Engineer: A proline in a proline-rich loop marks this site on the target, a DUF952 domain-containing protein from Demequina. The binder is a nanobody, numbered sequentially rather than by an antibody scheme.

Target: MNLENREYYYHLALAEFWPPAPGEPYEQSTIDSTLQQEGYIHLSRASQVRHVADKFYKGREDVILLTIDSELLDSRVEFEKSPDHELPFPHLFGPIMQRAVIHTDRVQLDEDGLLLLDQLLPV

Starting nanobody: QVQLQESGGGLVQAGGSLRLSCAASGNISSIIQMGWYRQAPGKEREFVAGILDEFTNYADSVKGRFTISRDNAKNTVYLQMNSLKPEDTAVYYCAAETTTPEDLYWGQGTQVTVSS

The two are predicted to dock like this:
């Protein structure tokens, strides 16, 4: 499979949790929640990151955007509908191993305190 | 297939400083993250600091006192330890996580002893 056909998922991580200790998996979900508490890690497709950023991460200067190669994940992903978004979100039913994160970006804020994502995500 | 060699340990007075080095060799391109763990007598090995690209992470007990850094040209990671306390006394191990996470590689360890 070439890179142009690979499916990528995205996750907004807090800097205090990225990276995990060497050899340890990443186990945070949406802000304030863990894999253990929710049973899954909340991921996003590129078109969904803005919604999550504006809802949960407004004003934060400690956010890292993780780009995740779906083919490097070790656990199943199920797409589950949220009431406040038209498309289902990918939920990962296990931890993110560090090798699955193929790119990271520290996210800056715009003048309104919103996460500046335009240059970090594919169109 | 990764080899790690620590250096820089020793005996130091409380309040002093030491700098540990960890040189990596072998299959360097497989390394995702390097870091430091430590093990005091009678205790479990515990995380100290890690570095992945420009991102760093520290155990709470060392934040503000220890700094991890990397020299990519030398494939070497450093741990600058300042304001050392007797409770920092331990064997310090360099660790490398590679693209095969089951293969966490360890150095032989270097002793750090902080006297009061």
């Amino acid at each position: 499979m070439n890179l142009e056909n690979r499916e990528y998922y995205y996750h907004l991580a807090l800097a205090e949790f990225w990276p995990p200790a060497p050899g340890e998996p990443y186990e945070q979900s949406t802000i304030d929640s863990t894999l253990q508490q929710e049973g899954y890690i909340h991921l996003s497709r590129a078109s969904q990151v803005r919604h999550v950023a504006d809802k949960f991460y407004k004003g934060r200067e400690d956010v890292i955007l993780l780009t995740i190669d779906s083919e490097l994940l070790d656990s199943r992903v199920e797409f589950e509908k949220s009431p406040d978004h038209e498309l289902p979100f990918p939920h990962l039913f296990g931890p993110i191993m560090q090798r699955a994160v193929i790119h990271t970006d520290r996210v800056q804020l715009d003048e309104d305190g919103l996460l500046l994502l335009d240059q970090l995500l594919p169109v | 297939q990764v080899q790690l060699q620590e250096s820089g340990g020793g005996l130091v007075q409380a309040g002093g400083s030491l700098r540990l080095s960890c040189a990596a060799s072998g299959n360097i391109s497989s390394i995702i993250q390097m870091g430091w763990y430590r093990q005091a007598p009678g205790k479990e090995r515990e995380f100290v600091a890690g570095i992945l690209d420009e991102f760093t992470n520290y155990a709470d007990s060392v934040k503000g006192r220890f700094t991890i850094s990397r020299d990519n040209a030398k494939n070497t990671v450093y741990l600058q330890m300042n304001s050392l306390k007797p409770e920092d006394t331990a064997v310090y191990y360099c660790a490398a996580e590679t693209t095969t996470p089951e293969d966490l590689y360890w150095g032989q360890g270097t002793q750090v002893t902080v006297s009061s």

Analyst: That proline is target P22, which lies against binder framework residues Y37 and F47. All structures and binding outcomes here are computed, not measured. Each round mutates the best design so far, the parent.

Engineer: Binder E102, in CDR3, has no steady target contact. Where does E102D stand against the parent?

Analyst: Level in predicted binding, so the parent stays. The shorter acid finds no steady partner either, though binder I32 gains contact with target Q98.

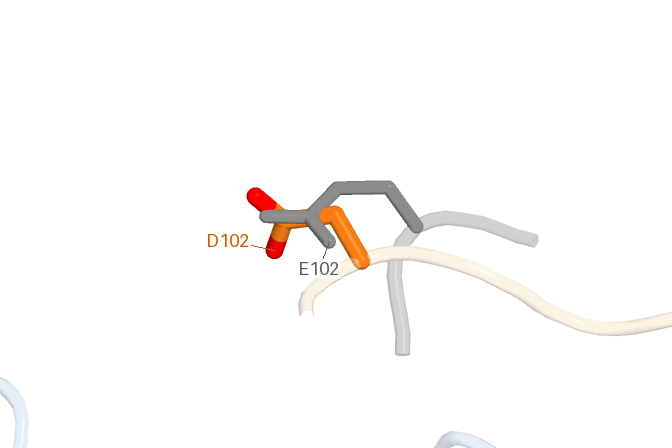
E102D has no target residue near enough to draw; close-ups show the old side chain gray, the new orange and target residues blue. Throughout, dashed lines are the polar contacts of just the one model drawn; only those that persist from model to model count as bonds in the text.

Engineer: Binder F55, in CDR2, rests against target W18, I64 and T104. Is binding stronger or weaker with F55Y?

Analyst: About equal in the prediction, so F55 stays. Tyrosine keeps those contacts, reaches target P19 and R106, and hydrogen-bonds to T104, all without evident benefit.

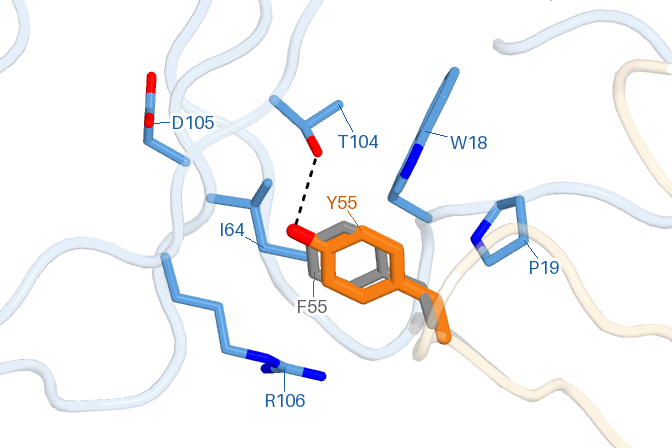
F55Y with target W18, P19, I64, T104, D105 and R106.

Engineer: Binder E97, in CDR3, touches target P22, G23 and Q98, hydrogen-bonding to Q98 and the G23 backbone. Does E97L reduce affinity?

Analyst: No, it raises predicted affinity and becomes the parent. Leucine keeps only the packing against Q98. Partly burying a charge may have cost more than the hydrogen bonds repaid.

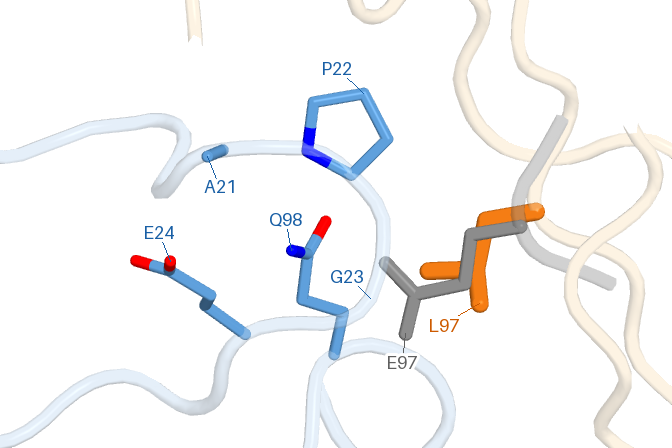
E97L with target A21, P22, G23, E24 and Q98.

Engineer: Binder Q33, in CDR1, lies against target P19 and P22 and hydrogen-bonds to Q98 and the P20 backbone. Would Q33L tighten or loosen the grip?

Analyst: Loosen it greatly, by prediction, so Q33 stays. No reliable bound arrangement emerges. Leucine's side chain cannot make either hydrogen bond, a likely cause.

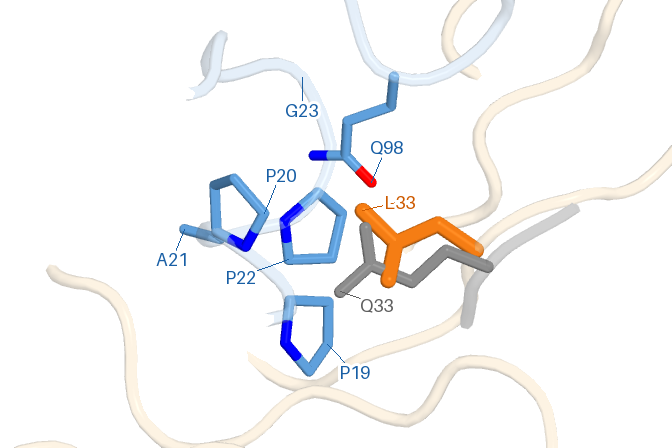
Q33L laid onto the parent's pose, with target P19 through G23 and Q98.

Engineer: Binder T99, in CDR3, only grazes target R99. Where does T99D stand?

Analyst: Ahead in predicted binding, and it is carried forward. Aspartate also just grazes R99, while binder E102 gains contact with target M97 and loses a salt bridge it had with R99 in the parent. Longer-range attraction to the arginine may help, but the contacts don't settle it.

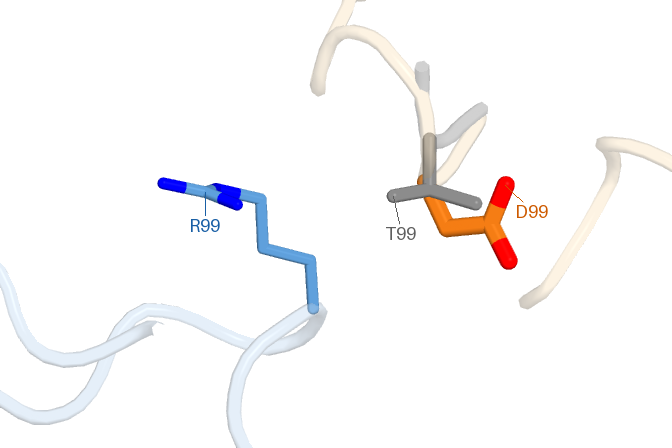
T99D with target R99.

Engineer: Binder D53, in CDR2, brushes target T104. Stronger or weaker with D53Y?

Analyst: Much weaker, as modelled, so D53 stays. Tyrosine hardly touches T104 either, and binder N57 loses its hydrogen bond to the target E16 backbone. The bulky ring may disturb how CDR2 sits.

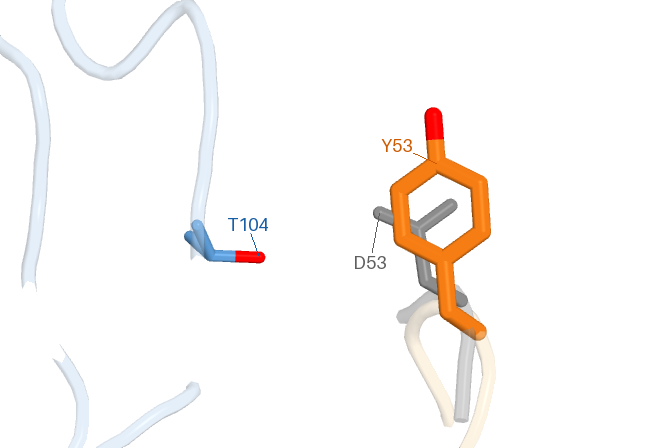
D53Y with target T104.

Engineer: Binder L52, also in CDR2, leans on target W18 and P19. Does L52E reduce affinity?

Analyst: Yes, predicted affinity falls, and the mutation is dropped. Glutamate keeps P19 but loses W18. A charge probably sits poorly beside these largely nonpolar rings.

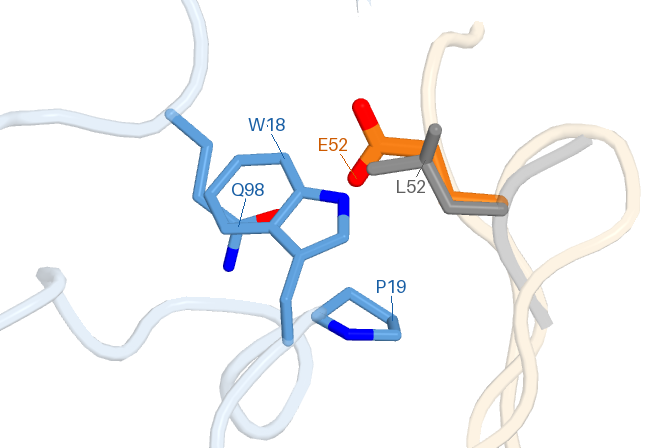
L52E with target W18, P19 and Q98.

Engineer: Binder L97 rests against target Q98. Would L97D tighten or loosen the grip?

Analyst: The modelled grip loosens, so L97 stays. Aspartate trades Q98 for target P22 and G23, hydrogen-bonding to the G23 backbone. Binder F55 gains target P19, but binder N57 and E102 lose their bonds to the target backbone, and E102 leaves target M97. Both acids now trail leucine, suggesting a preference for a nonpolar side chain.

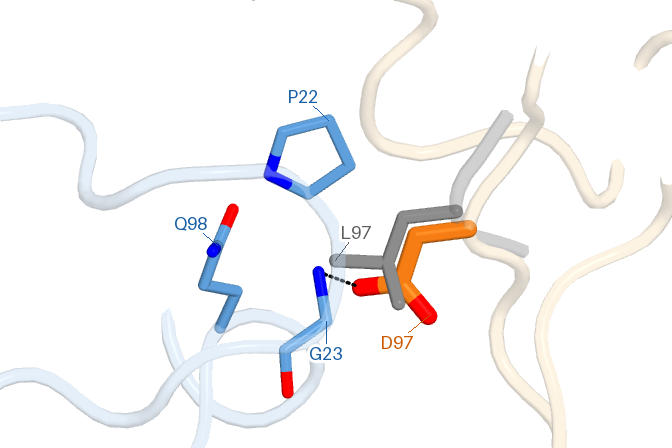
L97D with target P22, G23 and Q98.

Engineer: In this parent, binder E102 touches target M97 and R99 and hydrogen-bonds to the Q98 and R99 backbone. Where does E102D stand now?

Analyst: Level in computed binding, so E102 stays. Aspartate loses M97 and the backbone bonds but lies against R99 and forms a salt bridge with it, which may compensate.

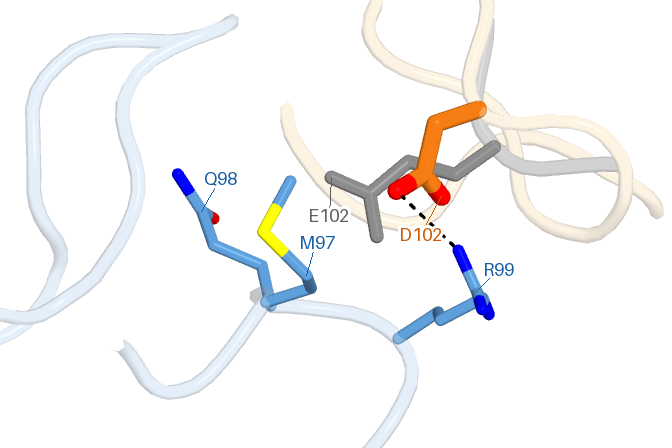
E102D with target M97, Q98 and R99.

Engineer: Starting from those same glutamate contacts, is E102T stronger or weaker?

Analyst: Far weaker in the prediction, and it is not kept. Threonine scarcely reaches target R99. Binder L52 gains target Q98, while binder Q33 loses target P19. A short, neutral side chain apparently replaces neither the backbone bonds nor the salt bridge.

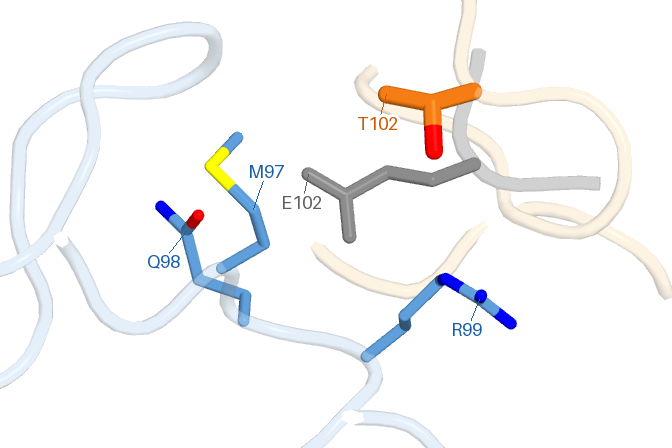
E102T with target M97, Q98 and R99.

Engineer: Binder G35, in CDR1, lightly touches target P22. Does G35N reduce affinity?

Analyst: Yes, predicted affinity drops sharply, so G35 stays. The variant has no dependable placement on the target. Having no side chain, glycine probably leaves room for the proline that asparagine would fill.

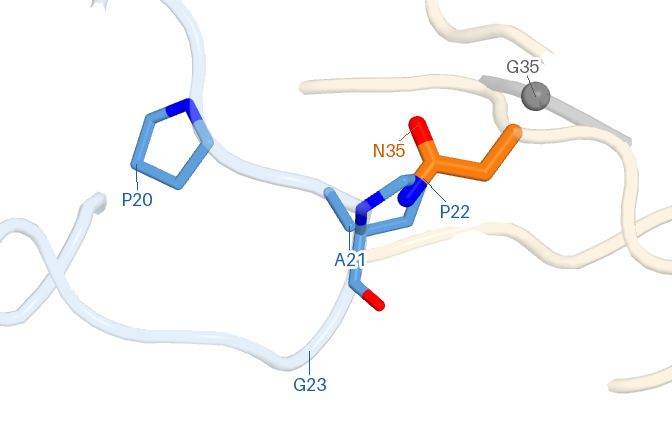
G35N laid onto the parent's pose, with target P20, A21, P22 and G23.

Engineer: Binder I32, in CDR1, sits against target Q98 and R99. Would I32T tighten or loosen the grip?

Analyst: It is predicted to loosen it greatly, so I32 stays. Threonine holds no steady contact. Binder L97 shifts from target Q98 to G23, and binder E102 loses target M97 and its R99 backbone bond. Isoleucine's nonpolar bulk may support this whole patch.

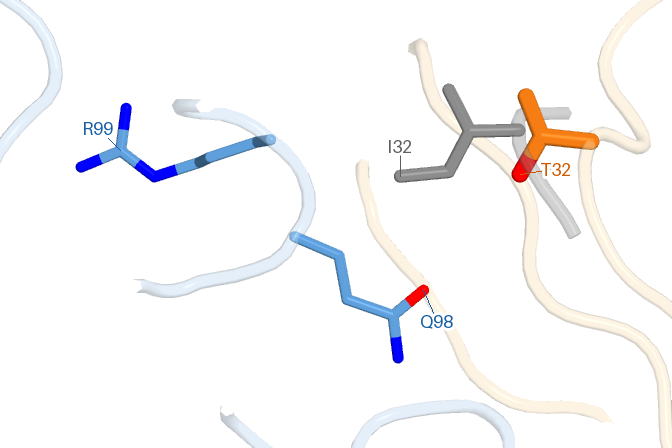
I32T with target Q98 and R99.

Engineer: Back at binder E102, which engages target M97, Q98 and R99, where does E102S stand?

Analyst: Far behind in predicted binding, so the parent stays. Serine only skims R99, and contact with target G23 passes from binder L104 to L97. As with threonine, lost charge and reach are the likely problem.

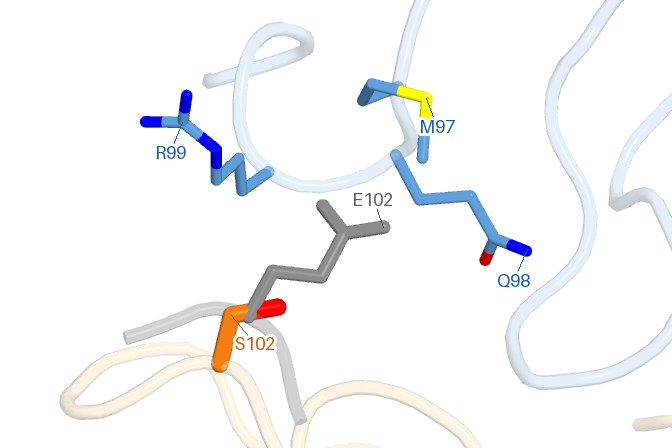
E102S with target M97, Q98 and R99.

Engineer: Binder T56, in CDR2, makes glancing contact with target W18 and P19. Stronger or weaker with T56M?

Analyst: Neither; computed binding is about equal, and T56 stays. Methionine remains just as marginal, so its extra length seems to go unused.

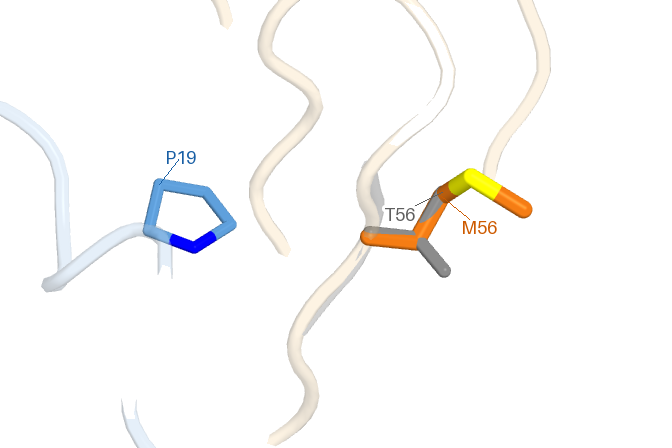
T56M with target P19.

Engineer: Does I32N, replacing the binder isoleucine that meets target Q98 and R99, reduce affinity?

Analyst: Yes, by a large predicted margin, and it is discarded. Asparagine makes no lasting contact. Both polar replacements suggest that this position needs nonpolar packing against the carbon stretches of those target side chains.

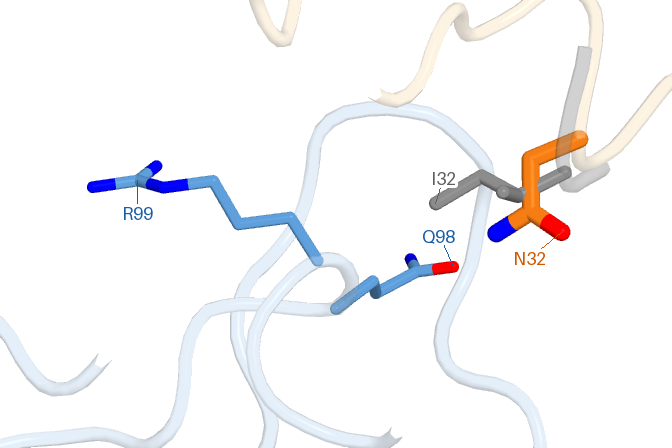
I32N with target Q98 and R99.

Engineer: Binder Q33 touches target P19 and P22 and bonds to Q98 and the P20 backbone. Would Q33N tighten or loosen the grip?

Analyst: Neither, by prediction, so Q33 stays. Asparagine loses P19 but keeps P22 and both hydrogen bonds, and binder L97 gains target P22. Set beside Q33L, this suggests the amide matters more than the length.

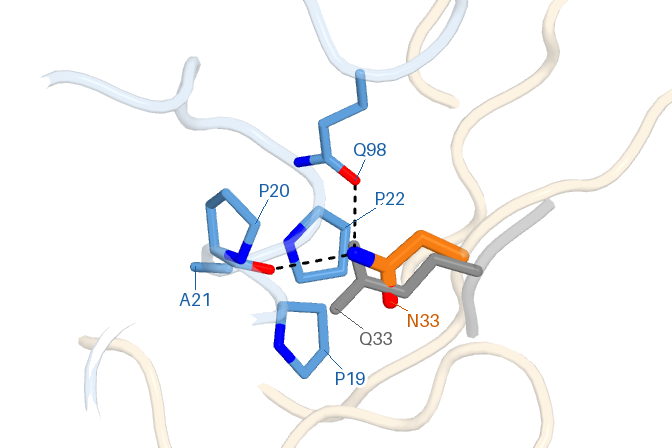
Q33N with target P19 through P22 and Q98.

Engineer: Binder L104, in CDR3, covers target P22 and G23. Where does L104I stand?

Analyst: Behind in predicted binding, so L104 stays. Isoleucine keeps P22 but loses G23, while binder L97 picks up P22. Branching nearer the backbone may fit this loop less well.

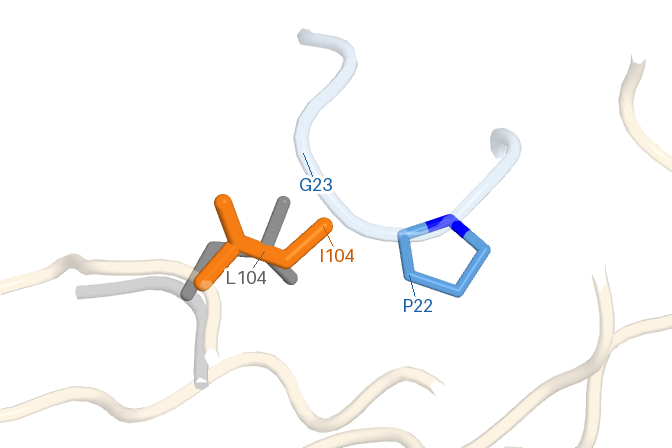
L104I with target P22 and G23.

Engineer: Binder L52 contacts target W18 and P19. Stronger or weaker with L52A?

Analyst: Stronger, as modelled, and it becomes the parent. Alanine touches only P19, just as glutamate did, so contacts alone don't explain the gain. A small, uncharged side chain may ease crowding without the cost of burying an acid.

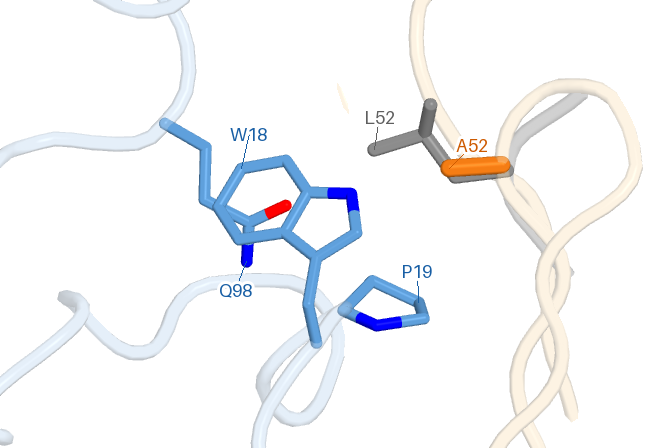
L52A with target W18, P19 and Q98.

Engineer: Binder F55 now meets target W18, I64, T104 and R106. Does F55Y reduce affinity in this parent?

Analyst: Yes, predicted affinity falls, so F55 stays. Tyrosine hydrogen-bonds to T104 again but loses R106. Its hydroxyl brings no net gain in either parent, and whether it is tolerated seems to depend on the surrounding residues.

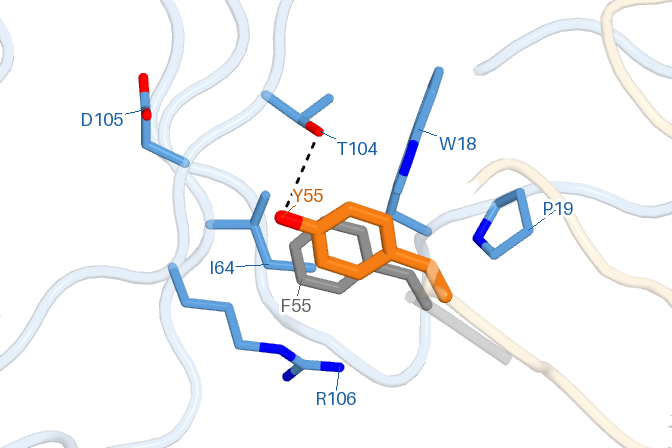
F55Y with target W18, P19, I64, T104, D105 and R106.

Engineer: Which design comes out best overall?

Analyst: L52A+E97L+T99D, which has a confidently modelled interface and far better predicted binding than the start.

Final nanobody: QVQLQESGGGLVQAGGSLRLSCAASGNISSIIQMGWYRQAPGKEREFVAGIADEFTNYADSVKGRFTISRDNAKNTVYLQMNSLKPEDTAVYYCAALTDTPEDLYWGQGTQVTVSS

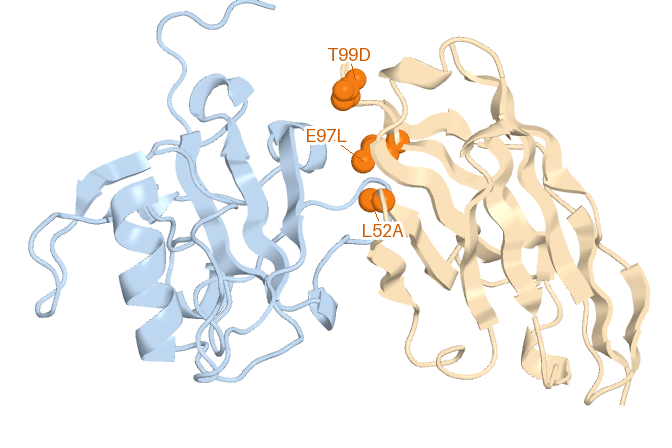
The final complex, target pale blue and binder pale orange, with the side chains of L52A+E97L+T99D as orange spheres.

Engineer: What does this target want from a binder?

Analyst: Around the target's proline loop, the predictions favor an amide at binder position 33, glycine at 35 and leucine at 104. Binder Y37, F47 and N57 also hold that loop, though no round varies them. Along target M97 to R99, they favor nonpolar I32 and L97 on the binder, with acids at 99 and 102. Toward target W18, P19 and T104, they favor a small alanine at binder position 52, phenylalanine at 55 and aspartate at 53, which hydrogen-bonds to T104 in the final design.

On the binder, they argue against acids at 52 or 97, polar residues at 32 and short neutral ones at 102, as well as leucine at 33, added bulk at 35, isoleucine at 104 and tyrosine at 53 or 55. A side chain whose size and polarity suit its surroundings appears to count for more than extra contacts.